Student: The target is a Rieske (2Fe-2S) protein from Cellvibrionaceae.

Target sequence: MFHPLEKLHLLHEGYKRAFKVGHLHLLLIQSEGRTFLIENRCPHMDSPLGNGSVRQDIIRCPKHGIEFNLLTGKGSAPGCLAPLKIFTPAYEGNLIGIVL

Starting minibinder: QQQQMSSSAAEAAELIRELKKYIRMALQHIEDLERIIRAAKKEKDGDKKKELKRDFRHTLRKLRRDIRQVRITLRKLRKAMKKNQ

Here is the predicted structure of the unmutated complex.
């Protein structure tokens, strides 16, 4: 089932907004000409990522500063951390969203 | 001398990164235009169809801006390469 999140024309460079679909906490990001849809939860300590900074396809967790690659989900810090949960955006008409 | 070459190479690399960014933005806006056209052709509600046509025009303007930025970035890159001659 398609769950709309945002209108396409409202996306812009630097867009970052949190959404909730059922129990799922999502973060929609547009950076460097790419659109990312990730779980709004840092794998390190489960803190929200919504206030994290985004730069060059990297999101930095605001709690401990751990960085994750938005393309792969891999953390850049040493250690074995679970990757970010990444979703593929879905599109319907002039809307971007998620199919669950 | 090493620092000068490294700084000039860093400028060119940054401009190439910006170029890739604007090309990706343009490609994304082209995809959006296709989605909006398909939706507008199927839409029977007049008000929603007008909204889709407005979204098309807005997205087309964004694409034109992306293309302009590509041209600007190419000009800057040519100037950066000329400085190293």
């Amino acid at each position: 089932m398609f769950h709309p999140l945002e209108k396409l024309h409202l996306l812009h460079e630097g867009y970052k907004r949190a959404f909730k679909v059922g129990h799922l906490h999502l973060l929609l990001i547009q950076s460097e000409g790419r659109t990312f849809l990730i779980e709004n939860r840092c794998p390190h300590m489960d803190s929200p990522l919504g206030n994290g900074s985004v730069r060059q396809d990297i999101i930095r967790c605001p709690k401990h500063g751990i960085e994750f690659n938005l393309l792969t989900g891999k953390g850049s810090a040493p250690g074995c951390l679970a990757p970010l949960k990444i979703f593929t955006p879905a599109y319907e008409g002039n809307l971007i969203g998620i199919v669950l | 001398q090493q620092q000068q070459m490294s700084s000039s190479a860093a400028e060119a690399a940054e401009l190439i990164r910006e170029l890739k960014k604007y090309i990706r933005m343009a490609l994304q806006h082209i995809e959006d235009l296709e989605r909006i056209i398909r939706a507008a052709k199927k839409e029977k509600d007049g008000d929603k169809k007008k909204e889709l046509k407005r979204d098309f025009r807005h997205t087309l303007r964004k694409l034109r801006r992306d293309i302009r930025q590509v041209r600007i970035t190419l000009r800057k890159l040519r100037k950066a390469m000329k400085k190293n001659q």

Tutor: Every structure and outcome here is a computed prediction rather than a measurement.

Student: In the binder's first helix, I36 only grazes target N94. What does I36Y do?

Tutor: Predicted affinity rises, and this mutant becomes the baseline. Y36 rests against target L8 and N94, while binder E51 gains a hydrogen bond to N94. The longer side chain probably fills space that isoleucine cannot reach.

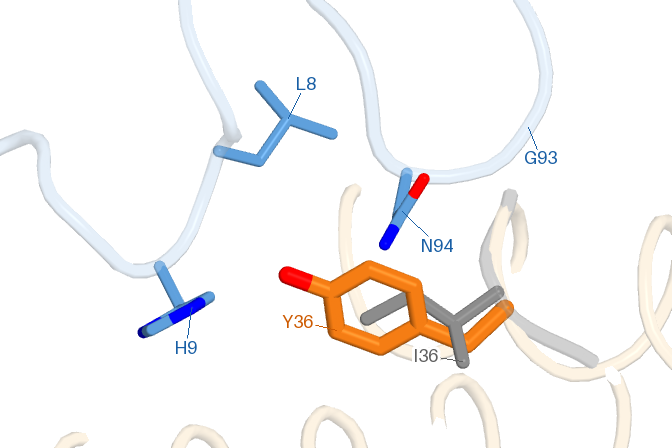
I36Y near target L8, H9, G93 and N94, with the old side chain gray, the new one orange and target residues blue. Throughout, dashed lines are the polar contacts of just the one model drawn; only those that persist from model to model count as bonds in the text.

Student: On the second helix, binder D55 lies against target H9 and hydrogen-bonds to N94. What about D55N?

Tutor: Computed binding goes down sharply, so D55 stays. The mutant has no reliable bound arrangement to inspect. Asparagine is close to aspartate in size but neutral, which suggests that the negative charge, or a pair of hydrogen-bond-accepting oxygens, matters here.

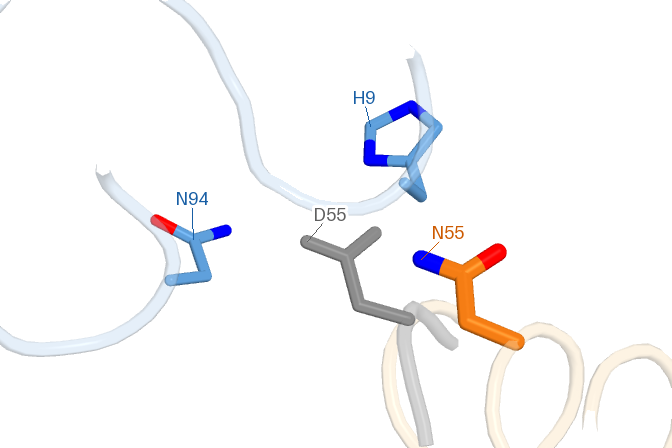
D55N beside target H9 and N94.

Student: Neither binder R38, in helix 1, nor H58, in helix 2, keeps a steady hold on the target. How do R38K and H58I fare together?

Tutor: This is a better predicted binder, and both changes join the baseline. K38 still has no lasting contact, but I58 now sits against target H9, while binder A39 loses its packing with target G93. A nonpolar side chain against the histidine ring is a plausible reason, though neither change is tested alone.

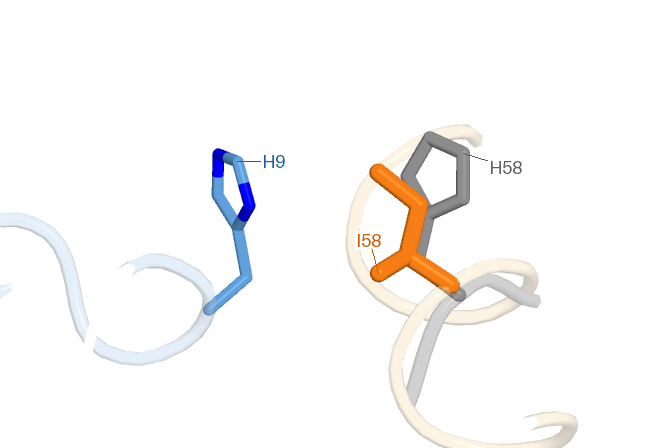
H58I next to target H9.

Student: In helix 1, binder R17 forms a salt bridge with target E32 and touches Q56, while binder R35 leans on target Y91. What happens with R17H and R35V?

Tutor: Predicted affinity falls, and the baseline stands. H17 still touches Q56, but its salt bridge gives way to a hydrogen bond. V35 meets target L8 and Y91. Elsewhere, binder Q28 loses a hydrogen bond to target Q30. These losses may outweigh the gains, which include a salt bridge from binder R24 to target E32.

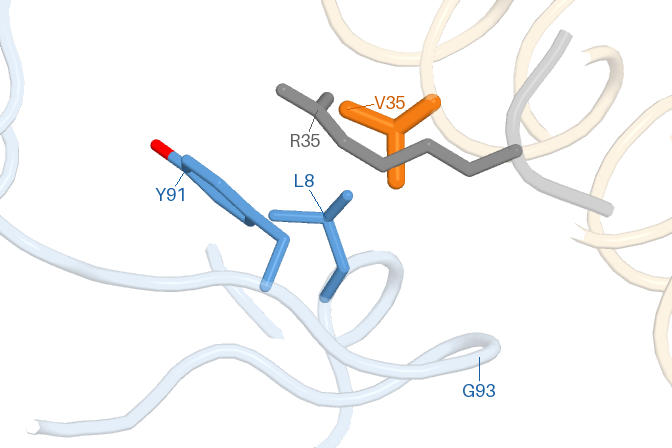
R35V among target L8, Y91 and G93.

Student: Suppose we combine Q28D, R35H, D55G and K62R. Binder Q28 hydrogen-bonds to target Q30 and T35, and binder K62 to the backbone of target H9 and L11. R35 and D55 have the contacts already described.

Tutor: Computed binding goes down steeply, and none of these is kept. No dependable complex emerges. Removing the carboxylate at 55 is one suspect, given D55N, but the blame cannot be divided among four changes.

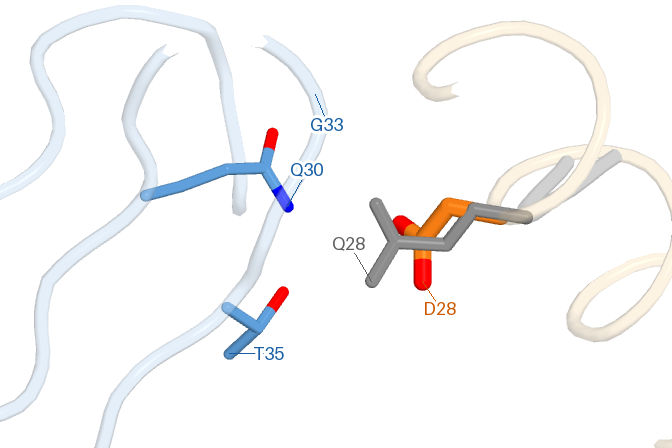
Q28D overlaid on the baseline pose, with target Q30, G33 and T35.

Student: Binder Y36 contacts target L8 and N94, and binder D55 engages target H9 and N94. What comes of Y36L with D55E?

Tutor: Predicted affinity is essentially unchanged, so the baseline remains. E55 preserves both of aspartate's contacts, consistent with an acidic group being what counts. L36 touches only N94, although binder R35 picks up L8. Leucine seems an adequate filler, at least in this pairing.

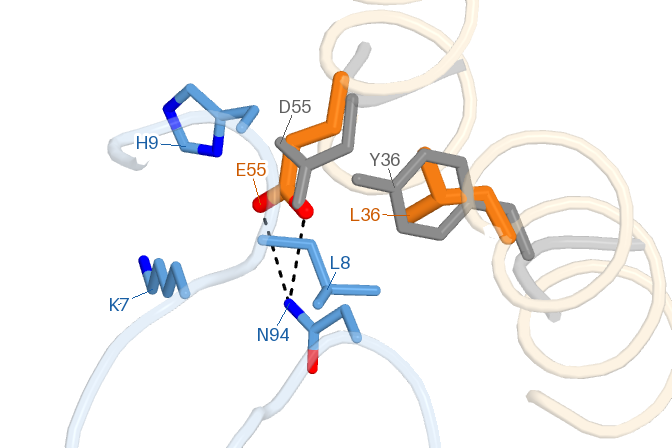
D55E and Y36L with target K7, L8, H9 and N94.

Student: And R35A with E51V? Binder R35 rests on target Y91, while binder E51, in helix 2, makes a salt bridge to target K7 and a hydrogen bond to N94.

Tutor: That mutant is a far poorer predicted binder and is dropped. Its placement on the target is uncertain. Valine cannot supply either polar interaction, and alanine lacks arginine's reach, so either change could be responsible.

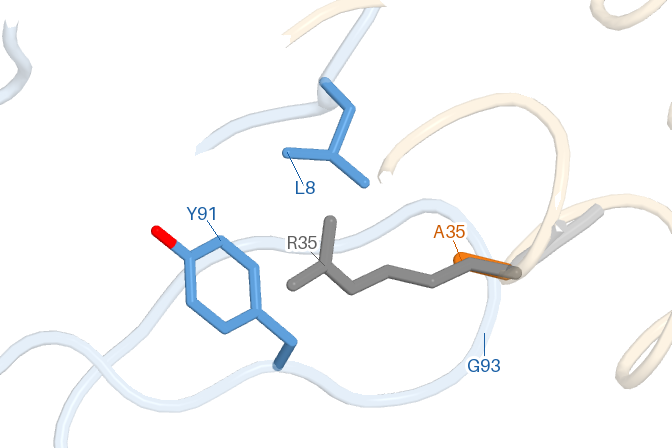
R35A overlaid on the baseline pose, with target L8, Y91 and G93.

Student: Binder T59, in helix 2, just brushes target H9. How does T59S turn out?

Tutor: Computed binding goes down, so threonine is retained. S59 has no persistent contact with the target. So small a difference in contacts explains little, though the missing methyl group may help with local packing.

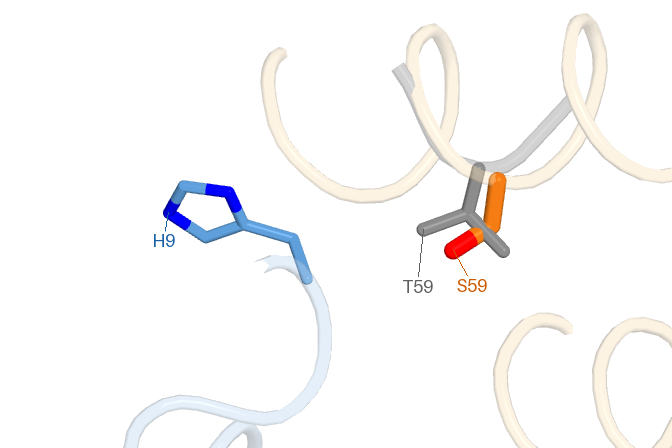
T59S near target H9.

Student: What about R17K plus D32E? Binder R17 pairs with target E32 and touches Q56, and binder D32, in helix 1, lies against target L8.

Tutor: The pair makes a poorer predicted binder and is set aside. K17 loses the salt bridge and only skims Q56, whereas the binder's new E32 still meets L8. The lost bridge is a likely cause, though it is not isolated. Keeping a positive charge does not guarantee keeping the ion pair.

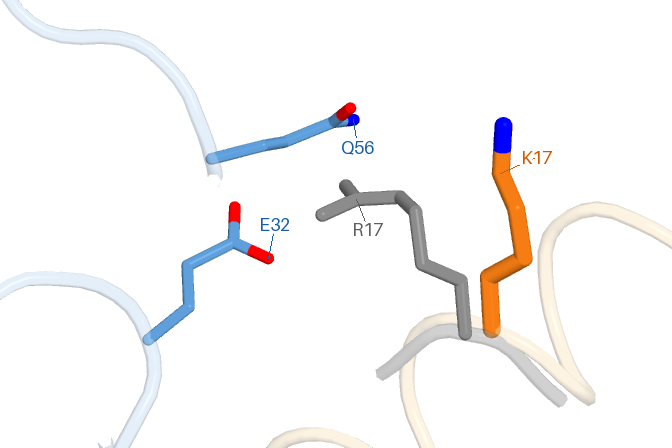
R17K with target E32 and Q56.

Student: Binder Y36 covers target L8 and N94, and binder E51 links to target K7 and N94. What follows from Y36Q and E51S?

Tutor: Predicted affinity falls a long way, and neither change is adopted. Q36 touches and hydrogen-bonds to N94 but leaves L8, while S51 holds nothing steadily. The new hydrogen bond apparently cannot make up for the lost nonpolar packing and E51's interactions.

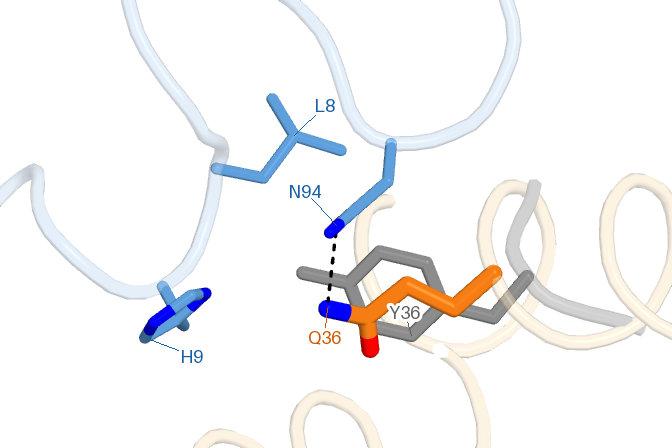
Y36Q beside target L8, H9 and N94.

Student: Binder M5, early in helix 1, has no regular partner on the target. What does M5L do?

Tutor: Computed binding holds about level, and the baseline keeps M5. Leucine finds no partner either, as might be expected so far from the interface.

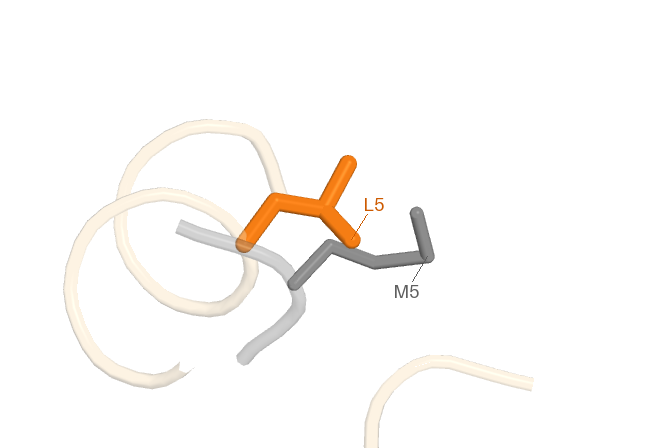
M5L, with no target residue close enough to draw.

Student: How about Q28H and Y36H? Binder Q28 bonds to target Q30 and T35, and binder Y36 sits on target L8 and N94.

Tutor: Computed binding goes down markedly, so both are rejected. The bound structure is too uncertain to assign contacts. Histidine may fail to reproduce glutamine's hydrogen-bond geometry, or be too polar a replacement for tyrosine, or both.

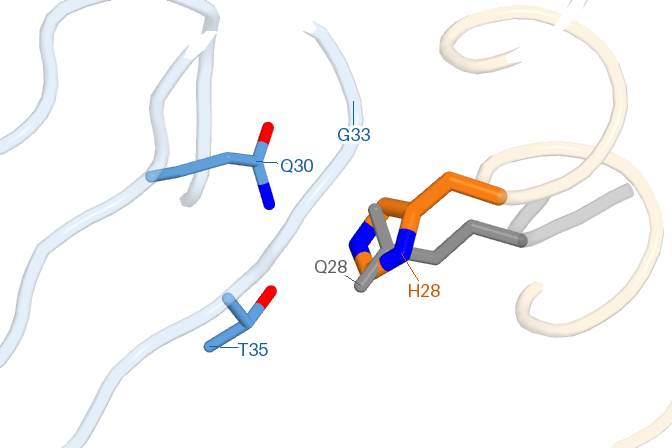
Q28H near target Q30, G33 and T35.

Student: Binder R35 contacts target Y91, and binder A39, a helical turn along, lightly touches target G93. What happens with R35V and A39G?

Tutor: The result is a much poorer predicted binder, leaving the baseline in place. V35 again meets target L8 and Y91, and G39 still grazes G93. Despite some new contacts elsewhere, binder Q28 loses target Q30 and binder I58 loses target H9. Valine and glycine both favor helices less than the residues they replace, so the binder may sit differently.

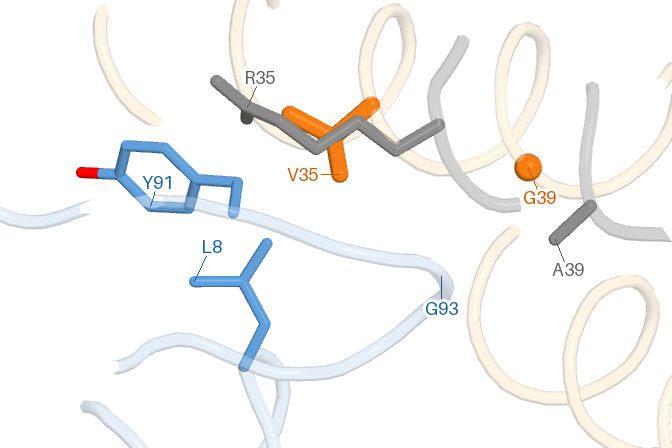
R35V and A39G with target L8, Y91 and G93.

Student: Consider R24H, D32Q, R35I and E51R. Binder R24, in helix 1, hydrogen-bonds to the backbone of target E32 and lies against G33 and the similarly charged R34. The other three positions contact target L8, Y91, and K7 with N94, respectively.

Tutor: Predicted affinity falls heavily, and nothing carries forward. There is no trustworthy docked structure. E51R would put a positive charge beside target K7, turning attraction into repulsion, but the other changes may contribute too.

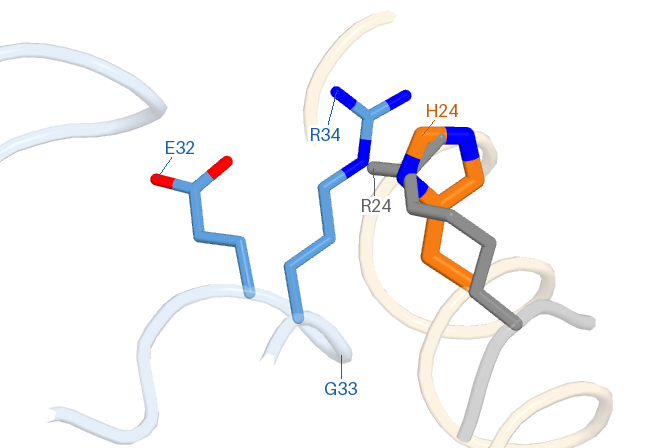
R24H beside target E32, G33 and R34.

Student: What if the only change is R35Y, where the binder's arginine rests on target Y91?

Tutor: Computed binding goes down by a wide margin, so R35 stays. Y35 touches target L8 and Y91 and hydrogen-bonds to the backbone of G93. Other contacts appear too, yet binder Q28 loses its bonds to target Q30 and T35. The ring may shift helix 1, improving its own surroundings at a cost further along. Both R35V mutants also lose the Q30 bond.

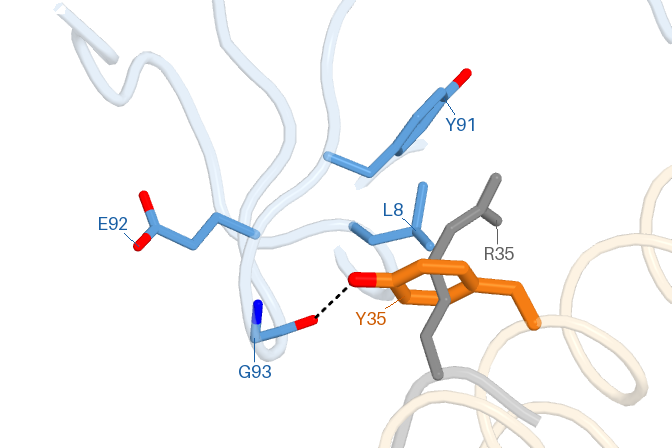
R35Y among target L8, Y91, E92 and G93.

Student: What about D32Y, K53R, R54E and L74R? Binder D32 touches target L8. In helix 2, binder R54 is near the likewise positive target K7, while binder K53 and L74 have no stable target contacts.

Tutor: Predicted affinity rises, and all four enter the baseline. Y32 lies against L8, and the other three make no steady contact. Binder M25 and A39 gain packing with target G33 and G93, respectively, while binder K62 loses its bond to target L11. An aromatic ring probably suits leucine better than a carboxylate does, and R54E removes a likely repulsion, but no single change can take the credit.

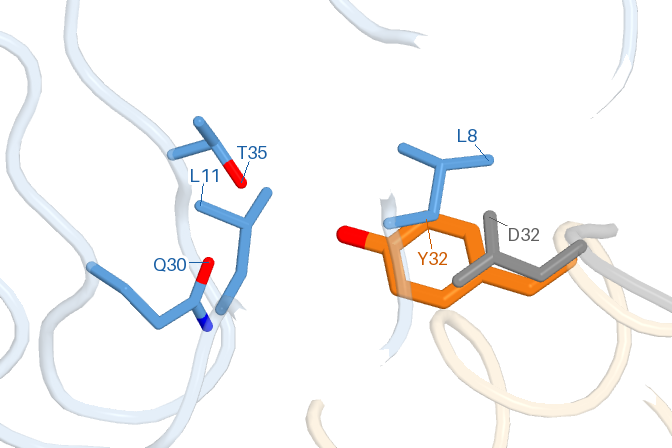
D32Y with target L8, L11, Q30 and T35.

Student: Binder E43, in the loop, and V70, in helix 2, both lack consistent target contacts. How do E43T and V70I do?

Tutor: There is no real change in computed binding, so the baseline is kept. Neither new residue engages the target, which probably explains the indifference.

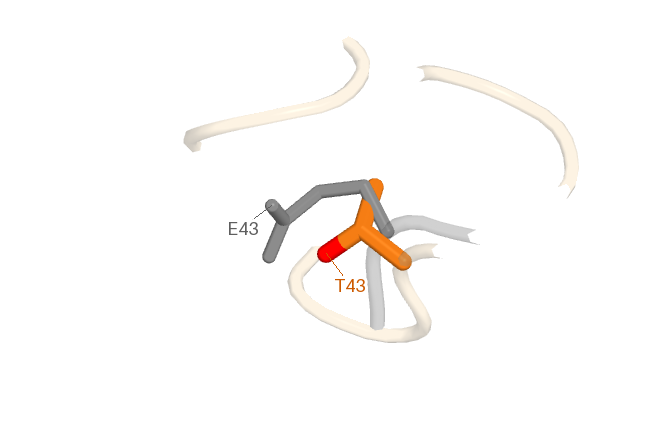
E43T, with no target residue near enough to show.

Student: And R24K, M25N, Q28L and Y32E, all in the binder's first helix? R24 bonds to the target's E32 backbone and touches G33 and R34. M25 contacts target E13 and G33, Q28 bonds to target Q30 and T35, and Y32 meets target L8.

Tutor: This is a far poorer predicted binder, and it is discarded. K24 retains only the unfavorable proximity to target R34. N25 bonds to the G33 backbone but leaves E13. L28 touches Q30 and G33 without hydrogen bonds, and binder E32 puts a charge back beside L8. Several losses probably add up.

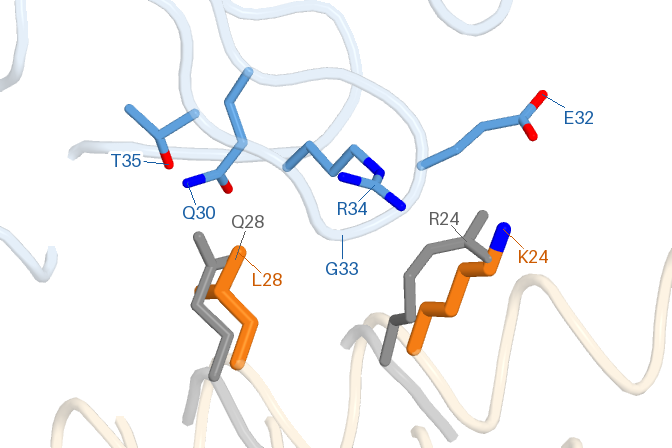
Q28L and R24K with target Q30, E32, G33, R34 and T35.

Student: Which design comes out best overall?

Tutor: The one carrying D32Y, I36Y, R38K, K53R, R54E, H58I and L74R. Its predicted affinity is far above that of the start, and its interface is modelled with confidence.

Final sequence: QQQQMSSSAAEAAELIRELKKYIRMALQHIEYLERYIKAAKKEKDGDKKKELREDFRITLRKLRRDIRQVRITRRKLRKAMKKNQ

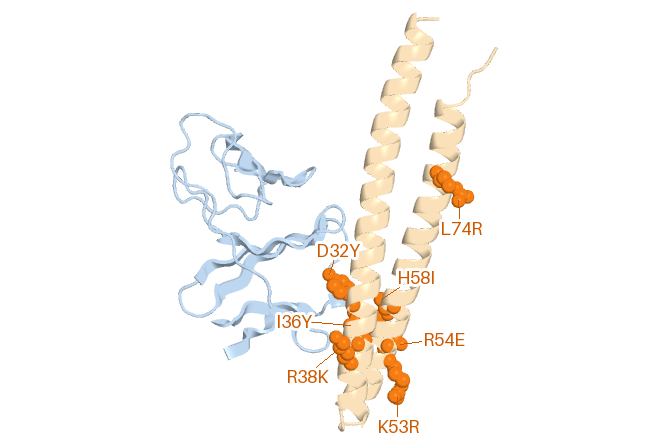
The whole final complex, with the target pale blue, the binder pale orange and side chains that differ from the start as orange spheres.

Student: So what does this target want from a binder?

Tutor: The predictions favor nonpolar surface against target L8 and H9, supplied by binder Y32, Y36 and I58, although only Y36 is supported by a lone change. Around that patch, they favor acidic side chains at binder 51 and 55, for target K7, H9 and N94, with binder T59 retained and K62 reaching the H9 backbone.

Along helix 1, they favor arginine at 17 and 24 for the side chain and backbone of target E32, glutamine at 28 for target Q30 and T35, and arginine at 35 against target Y91. Much of that evidence comes from combined changes.

They argue against neutralizing those acids, placing glutamine or histidine at 36, and probably putting positive charge near target K7. They also disfavor replacing binder R35, even when the substitute makes more contacts of its own.